The target was a bacterial DNA base-flipping protein, with the sequence: MSDATFPQRVWQIVAAIPEGCVTTYGEVAQLAGSPRAARQVGGVLKRLPEGSQLPWHRVVNRYGAISLTGPGLQRQRQALLAEGVMVSGDGVVDLARYRWRP

The starting nanobody, numbered sequentially rather than by an antibody scheme, was: QVQLQESGGGLVQAGGSLRLSCTTSGRTSSLAVGSWFRQAPGEEREFVGAILWRSGRAYYADSVKGRFTISRDNAKNTFYLQMNSLKTEDTAVYYCAALTISYEGGGSKVSIYWGQGTQVTVSS

Predicted structure:
Amino acid sequence: MSDATFPQRVWQIVAAIPEGCVTTYGEVAQLAGSPRAARQVGGVLKRLPEGSQLPWHRVVNRYGAISLTGPGLQRQRQALLAEGVMVSGDGVVDLARYRWRP
Amino acid sequence: QVQLQESGGGLVQAGGSLRLSCTTSGRTSSLAVGSWFRQAPGEEREFVGAILWRSGRAYYADSVKGRFTISRDNAKNTFYLQMNSLKTEDTAVYYCAALTISYEGGGSKVSIYWGQGTQVTVSS
Repeated sequence: MSDATFPQRVWQIVAAIPEGCVTTYGEVAQLAGSPRAARQVGGVLKRLPEGSQLPWHRVVNRYGAISLTGPGLQRQRQALLAEGVMVSGDGVVDLARYRWRP
Repeated sequence: QVQLQESGGGLVQAGGSLRLSCTTSGRTSSLAVGSWFRQAPGEEREFVGAILWRSGRAYYADSVKGRFTISRDNAKNTFYLQMNSLKTEDTAVYYCAALTISYEGGGSKVSIYWGQGTQVTVSS
């Protein structure tokens, strides 16, 4: 088998994001070889099985904001804070400071 | 230009254990993630788990968590899948994969390489 599927590429890229760093849906899509597929990255991560250990919490939107709302926003925010990533009360990360530069 | 070769597959009774190896060669200094996937007949390839090369931290699919362990040996450029408490539904061809990140011209390049697969058959 010579090529991975898009979801397989997304999973492997997300697994590579270091603790203390974030990236964006668009950057994952670009690294996966489909630079226009940011929404599709979101779909792949949303379909992860409950209890998945992949660090999907390290992926935010192009403004550095958590896309989830309500309890989901707070869960992702707490996971990032636990890794030393500063996140505003409304779920925004300073990409200039925390962006993964692979 | 990373080559991967799986080994260690075979036939095992349910409840048994098996250890797969994935030996990497070529430009292994850019290796960032080692991964295991599996594919049963008539099904799509399924993520099993991955290990971050630098830290040694591993991630697992829910279906194998608690039963499978991934480890690596940097000196041998090899990572492993230890499969315990095997069930008949674990029967599949297991593939290893490597994600590499290389830095050229001020940018990064991500490549994914695959092994050829090794058969694991769990009999009841």

All structures and effects on binding described here came from computational prediction, not from laboratory measurement.

## Step 1: V110A

V110, in the binder's CDR3, lay against target L31 and was shortened to alanine. The binder carrying V110A was computed to bind more favorably than the starting design, and it became the template, the design on which further substitutions were made. A110 still reached target L31, so a methyl group was apparently enough for this hydrophobic contact, though the contacts alone did not explain the gain.

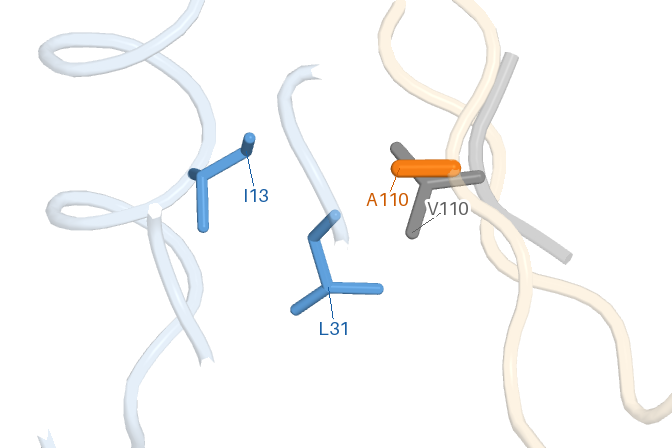
V110A beside target I13 and L31, with the old side chain in gray, the new one in orange and target residues in blue. Each close-up shows one of several predicted models, with close polar atoms joined by dashes; a bond that most other predictions lack is treated as absent in the text.

## Step 2: Y59L

Leucine replaced Y59, a CDR2 residue that rested on target A15, Q53 and P55 and hydrogen-bonded to target R58. Y59L was predicted to be unfavorable for binding, and the tyrosine stayed. L59 touched target A15, Q53 and L54 but gave up P55 and the hydrogen bond. The site probably suited tyrosine because it offers both a broad ring for packing and a polar tip, and leucine has neither.

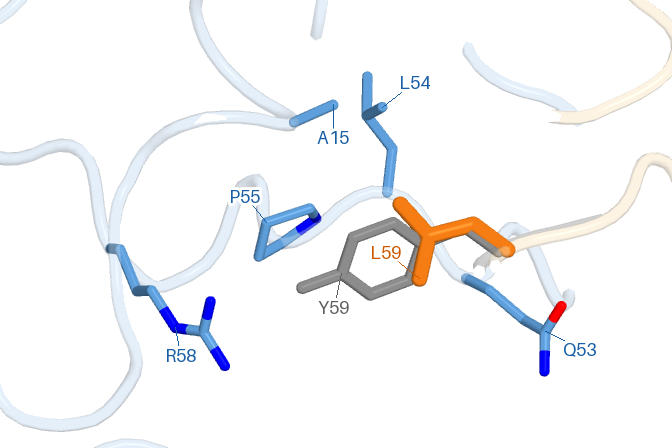
Y59L with target A15, Q53, L54, P55 and R58.

## Step 3: I101V and S108N

Two CDR3 substitutions, I101V and S108N, were made opposite the target's C-terminus. I101 had leaned on target W100 and P102, while S108 hydrogen-bonded to the backbone of that proline. In simulations of the complex, the double variant was predicted to bind far less favorably than the template and was dropped. It could not be placed reliably on the target, leaving no new contacts to interpret. Valine may have been too short or asparagine too long, but their effects could not be separated.

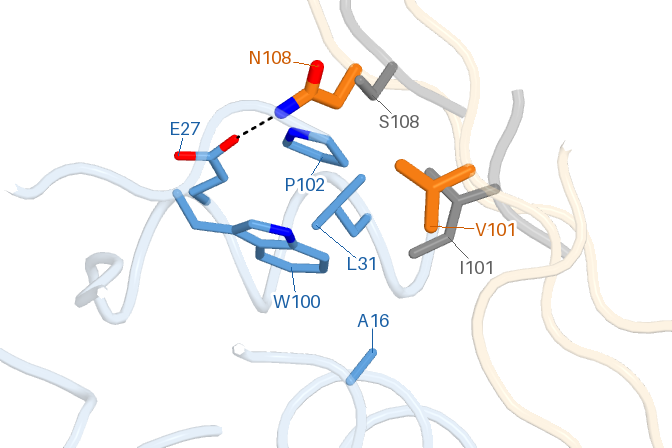
I101V and S108N with target A16, E27, L31, W100 and P102.

## Step 4: S108P and I112F

S108P removed the hydroxyl from the serine that bonded to target P102, and I112F enlarged a CDR3 residue lying against target A4, R9 and Q12. By the model's prediction, the pair likely enhanced binding greatly, and both entered the template.

P108 traded the hydrogen bond for packing against target L31 and P102. F112 kept target R9 and Q12 and exchanged A4 for I13. Proline may have stiffened the loop, and the flat phenyl ring may have covered the target helix better, but this step could not apportion the credit.

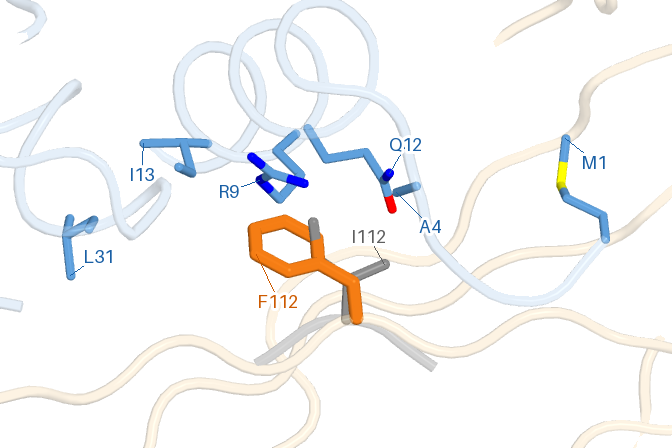
I112F with target M1, A4, R9, Q12, I13 and L31.

## Step 5: A50L and A110V

A50L enlarged a CDR2 residue that only grazed target A15, while A110V put valine back against target L31. The binder carrying both was computed to bind much less favorably than the template, so neither was kept.

V110 still met target L31, and binder S35 gained a hydrogen bond to target Q12. L50 settled onto target A15 as binder Y59 lost it, which suggested that the leucine had crowded its neighbor. Valine at 110 had already fared worse than alanine, however, so both substitutions may have contributed.

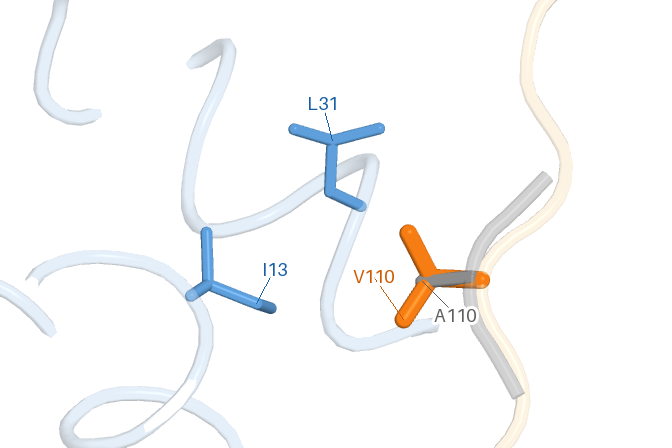
A110V with target I13 and L31.

## Step 6: L52V

L52, in CDR2, made only glancing contact with target A15 and A16 and was trimmed to valine. L52V was predicted to be favorable for binding and was carried forward. V52 itself merely brushed target A15, but binder Y59 picked up a contact with target L54. The benefit may therefore have been indirect, with a smaller side chain letting CDR2 sit more comfortably.

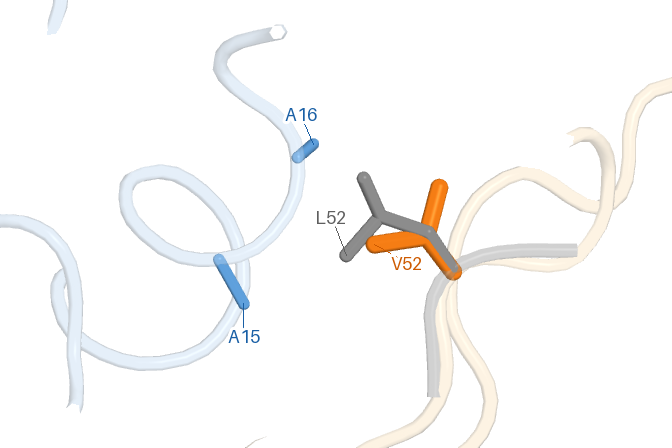
L52V with target A15 and A16.

## Step 7: F112W

Tryptophan replaced binder F112, whose ring spanned target R9, Q12 and I13. In the simulated complex, the F112W variant was predicted to bind far less favorably than the template and was set aside. W112 held target R9 and I13 but not Q12, and binder V33, F37 and F47 lost target A15, W11 and L54, respectively. The larger ring probably fitted poorly enough to disturb packing across the interface.

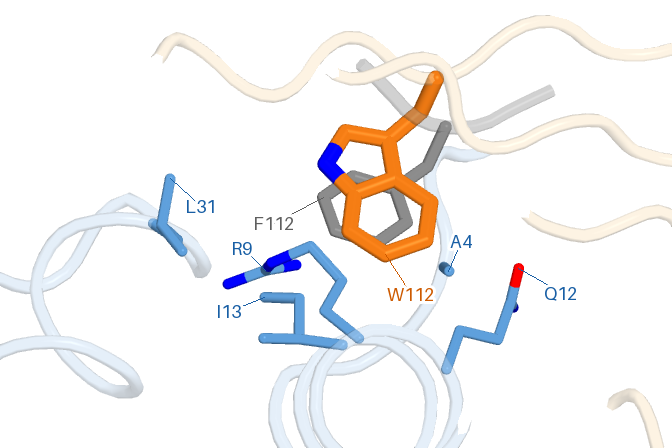
F112W with target A4, R9, Q12, I13 and L31.

## Step 8: A58T and F112M

A58T altered a CDR2 residue at the fringe of target Q53, and F112M took the ring away from target R9, Q12 and I13. According to the prediction, the pair likely diminished binding severely, and the template stood.

T58 remained peripheral. M112 contacted target A4, R9 and Q12, while binder A110 picked up target I13. Binder V33, F37 and F47 lost target A15, Q12 and L54, respectively. Its central location made methionine the likelier cause, although this variant alone could not establish that.

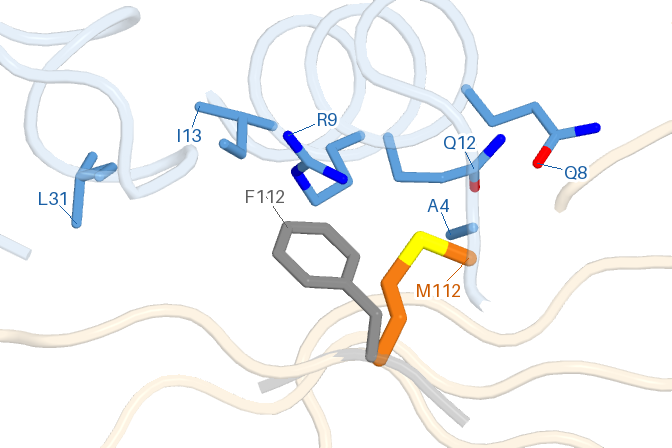
F112M, from the double substitution, with target A4, Q8, R9, Q12, I13 and L31.

## Step 9: F112M

Here F112M was made alone, again removing the ring that covered target R9, Q12 and I13. Computationally, this binder compared very unfavorably with the template, and F112 was retained. M112 again touched target A4 in place of I13, binder A110 gained target I13, and binder V33 lost target A15. Methionine was thus sufficient for a large predicted loss, perhaps because a flexible chain could not reproduce the ring's rigid, flat surface.

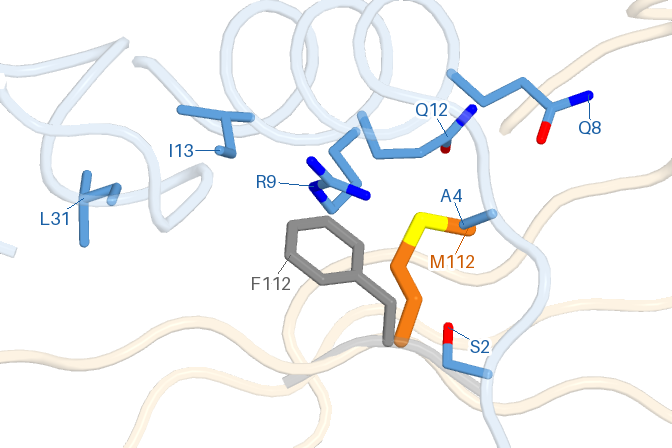
F112M with target S2, A4, Q8, R9, Q12, I13 and L31.

## Step 10: V33W

V33, in CDR1, sat against target A15 and A16 and was changed to tryptophan. V33W was predicted to be strongly unfavorable for binding and was not kept. No trustworthy arrangement of the complex emerged. Two alanines let a partner come very close to a helix, and there was probably no room for an indole between the proteins.

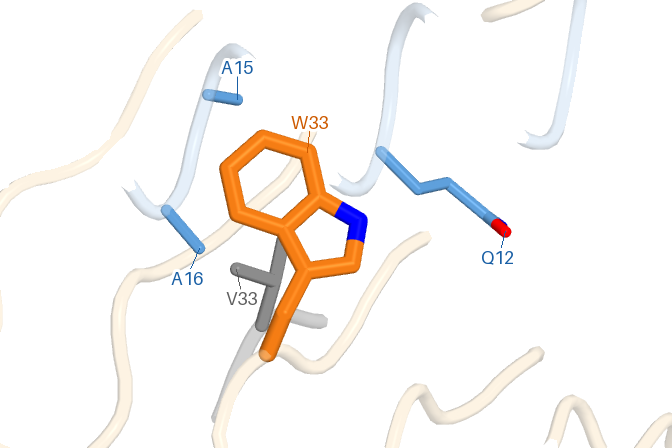
V33W with target Q12, A15 and A16.

## Step 11: F112R

F112R put a positive charge where the binder's ring had lain on target R9, Q12 and I13. In simulations, this variant was predicted to bind less favorably than the template, which stayed as it was.

The binder shifted, with R112 forming a salt bridge to target D3, touching A4 and hydrogen-bonding to Q12. Binder R45 bonded to the backbone of target S2, and binder V52 closed onto target A15. Meanwhile binder V33 left target A15 and A16 for Q12, and binder F37 lost target W11. The new polar contacts may have repaid part of the lost packing, which would explain a smaller penalty than with tryptophan or methionine.

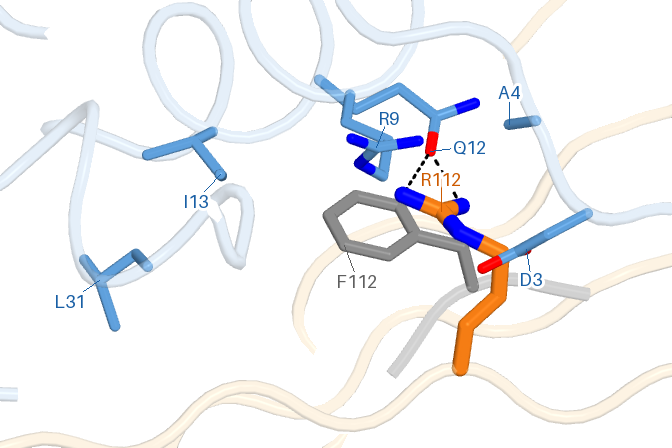
F112R with target D3, A4, R9, Q12, I13 and L31.

## Step 12: L99T

Threonine replaced L99, a CDR3 residue nestled against target Q12 and I13. From what the model predicted, L99T likely diminished binding, so leucine remained. T99 made a hydrogen bond to target Q12 but lost both packing contacts. A polar group must shed water to make such a bond, and the return was probably too small to replace leucine's hydrophobic surface.

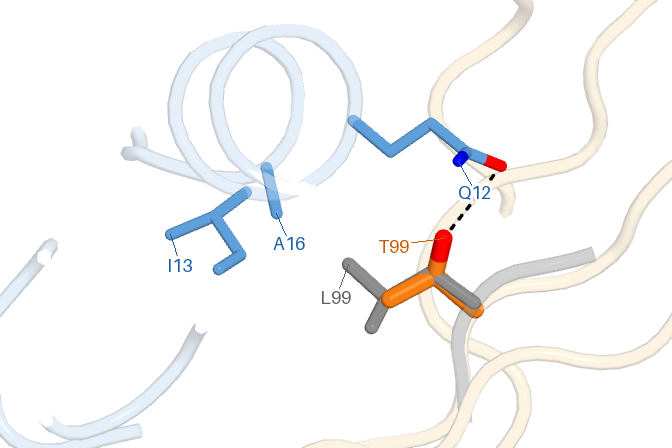
L99T with target Q12, I13 and A16.

## Step 13: Y103S

Y103, in CDR3, lay against target P102 and hydrogen-bonded to its backbone before being cut down to serine. The binder carrying Y103S was computed to bind comparably to the template, which was left unchanged. S103 had no persistent contact with the target. The tyrosine's interactions apparently added little, perhaps because they involved an exposed chain end.

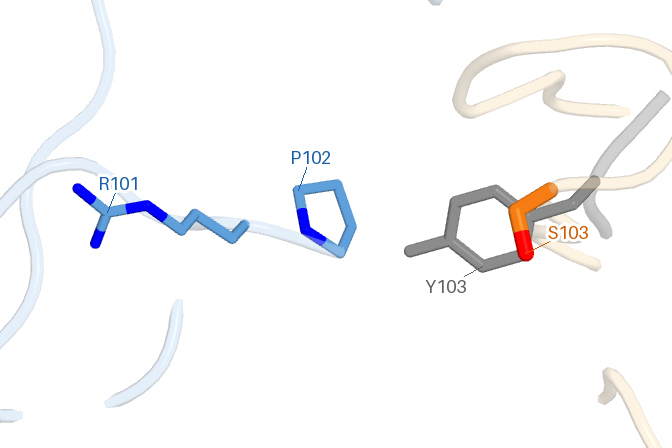
Y103S with target R101 and P102.

## Step 14: Y59H and F112R

Y59H and F112R changed two of the binder's aromatic residues at once. Y59 had touched target A15, Q53, L54 and P55 and bonded to R58, while F112 covered target R9, Q12 and I13. The combination was predicted to be highly unfavorable for binding and was discarded. The model found no dependable binding geometry. Since F112R alone had cost less, histidine probably added to the damage, although it was never tested by itself.

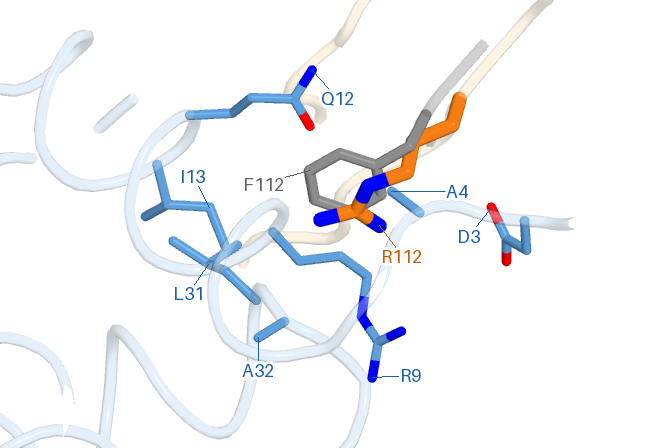
F112R with target D3, A4, R9, Q12, I13, L31 and A32.

## Step 15: A58T and S111E

A58T, where the binder just skimmed target Q53, was paired with S111E, at a CDR3 position with no lasting target contact. In the simulated complex, this variant was predicted to bind about as favorably as the template and was not adopted. T58 still only skimmed target Q53 and E111 found no stable partner, although binder F47 lost target L54. Both positions seemed peripheral enough to tolerate these changes, consistent with methionine having caused the loss in step 8.

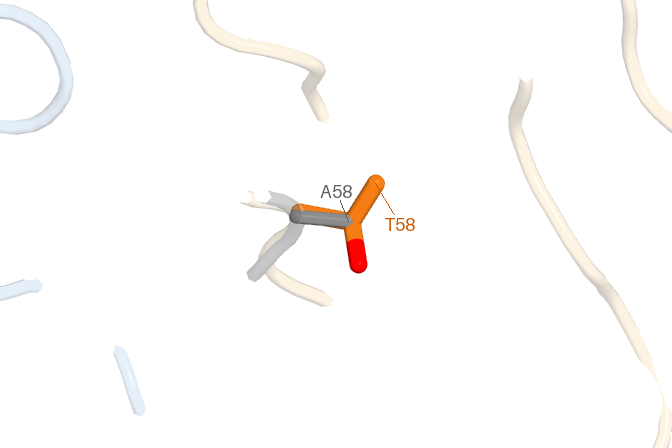
A58T, with no target residue near enough to be drawn.

## Step 16: S35L

S35, in CDR1, lightly touched target Q12 and was replaced by leucine. The prediction indicated that S35L likely diminished binding sharply, and serine was kept. L35 pressed against target Q12, but the binder moved: its F37 lost target Q12, its Y59 lost the hydrogen bond to target R58, and its K65 lost target Q53. The leucine seemed to act as a wedge, making one contact at the expense of others.

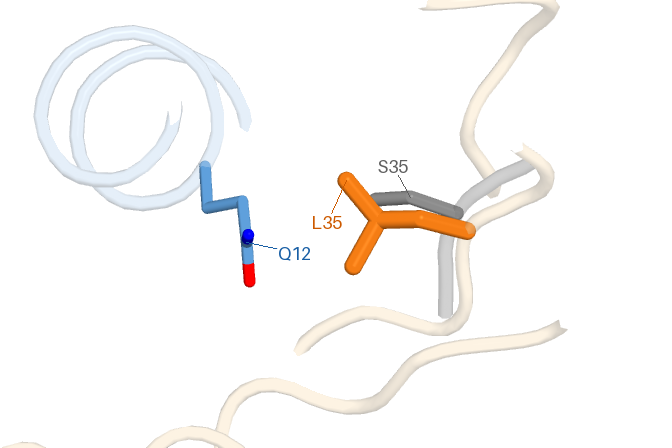
S35L with target Q12.

## Step 17: E104S

E104S removed a negative charge from a CDR3 position that had no consistent contact with the target. It was predicted to be neutral for binding, and the template was retained. S104 did not engage the target either, and although binder F37 lost target Q12, the charge appeared to matter little.

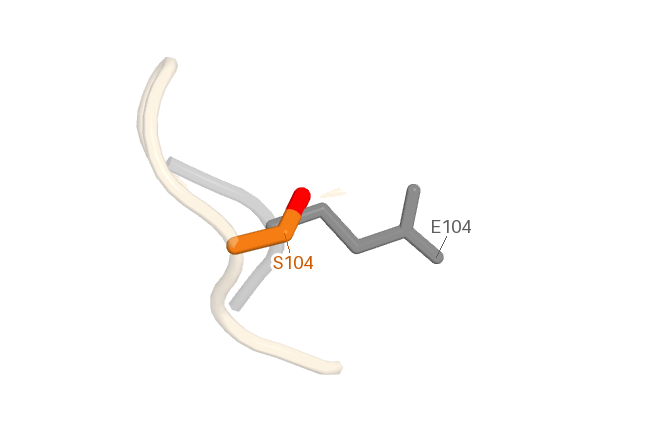
E104S, with no target residue close enough to be shown.

## The final design and what the predictions favored

The best design overall carried L52V, S108P, V110A and I112F. It was predicted to bind far more favorably than the start, with a confidently modelled interface.

Its sequence was: QVQLQESGGGLVQAGGSLRLSCTTSGRTSSLAVGSWFRQAPGEEREFVGAIVWRSGRAYYADSVKGRFTISRDNAKNTFYLQMNSLKTEDTAVYYCAALTISYEGGGPKASFYWGQGTQVTVSS

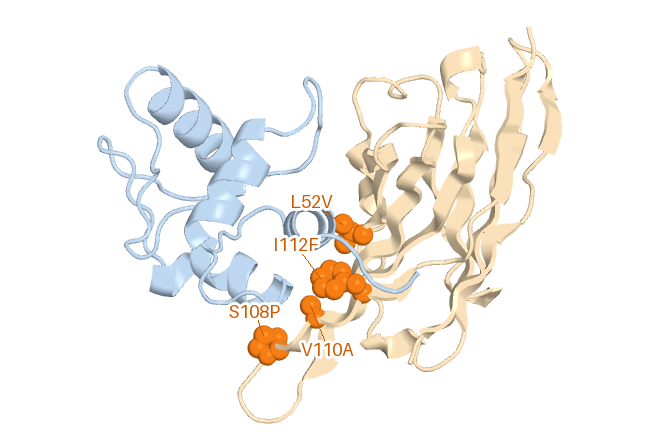
The whole final complex, with the target in pale blue, the binder in pale orange and side chains that differ from the start as orange spheres.

The predictions favored a closely fitted, largely hydrophobic surface over the target helix from Q8 to A16. On the binder, that meant phenylalanine at 112, the only residue tried there that reached target R9, Q12 and I13 together, along with leucine at 99 and a compact valine at 33. Binder framework residues F37, F47 and W114 also lined this helix, though they were never varied.

Beside the helix, the model preferred tyrosine at binder position 59, lying on the target's Q53 to P55 loop and bonding to target R58. Around target L31 and the C-terminus, the best design used nonpolar I101, P108 and A110, of which only A110 was tested alone. The shorter valine was favored at binder position 52, while positions 58, 103, 104 and 111 tolerated the substitutions tried.

The predictions argued against bulk at binder positions 33 and 35, and possibly 50, and against a larger ring or a flexible chain at 112. They also disfavored trading packing on the helix for polar contacts: at binder positions 99 and 112, a new hydrogen bond or salt bridge did not make up for the fit that was lost.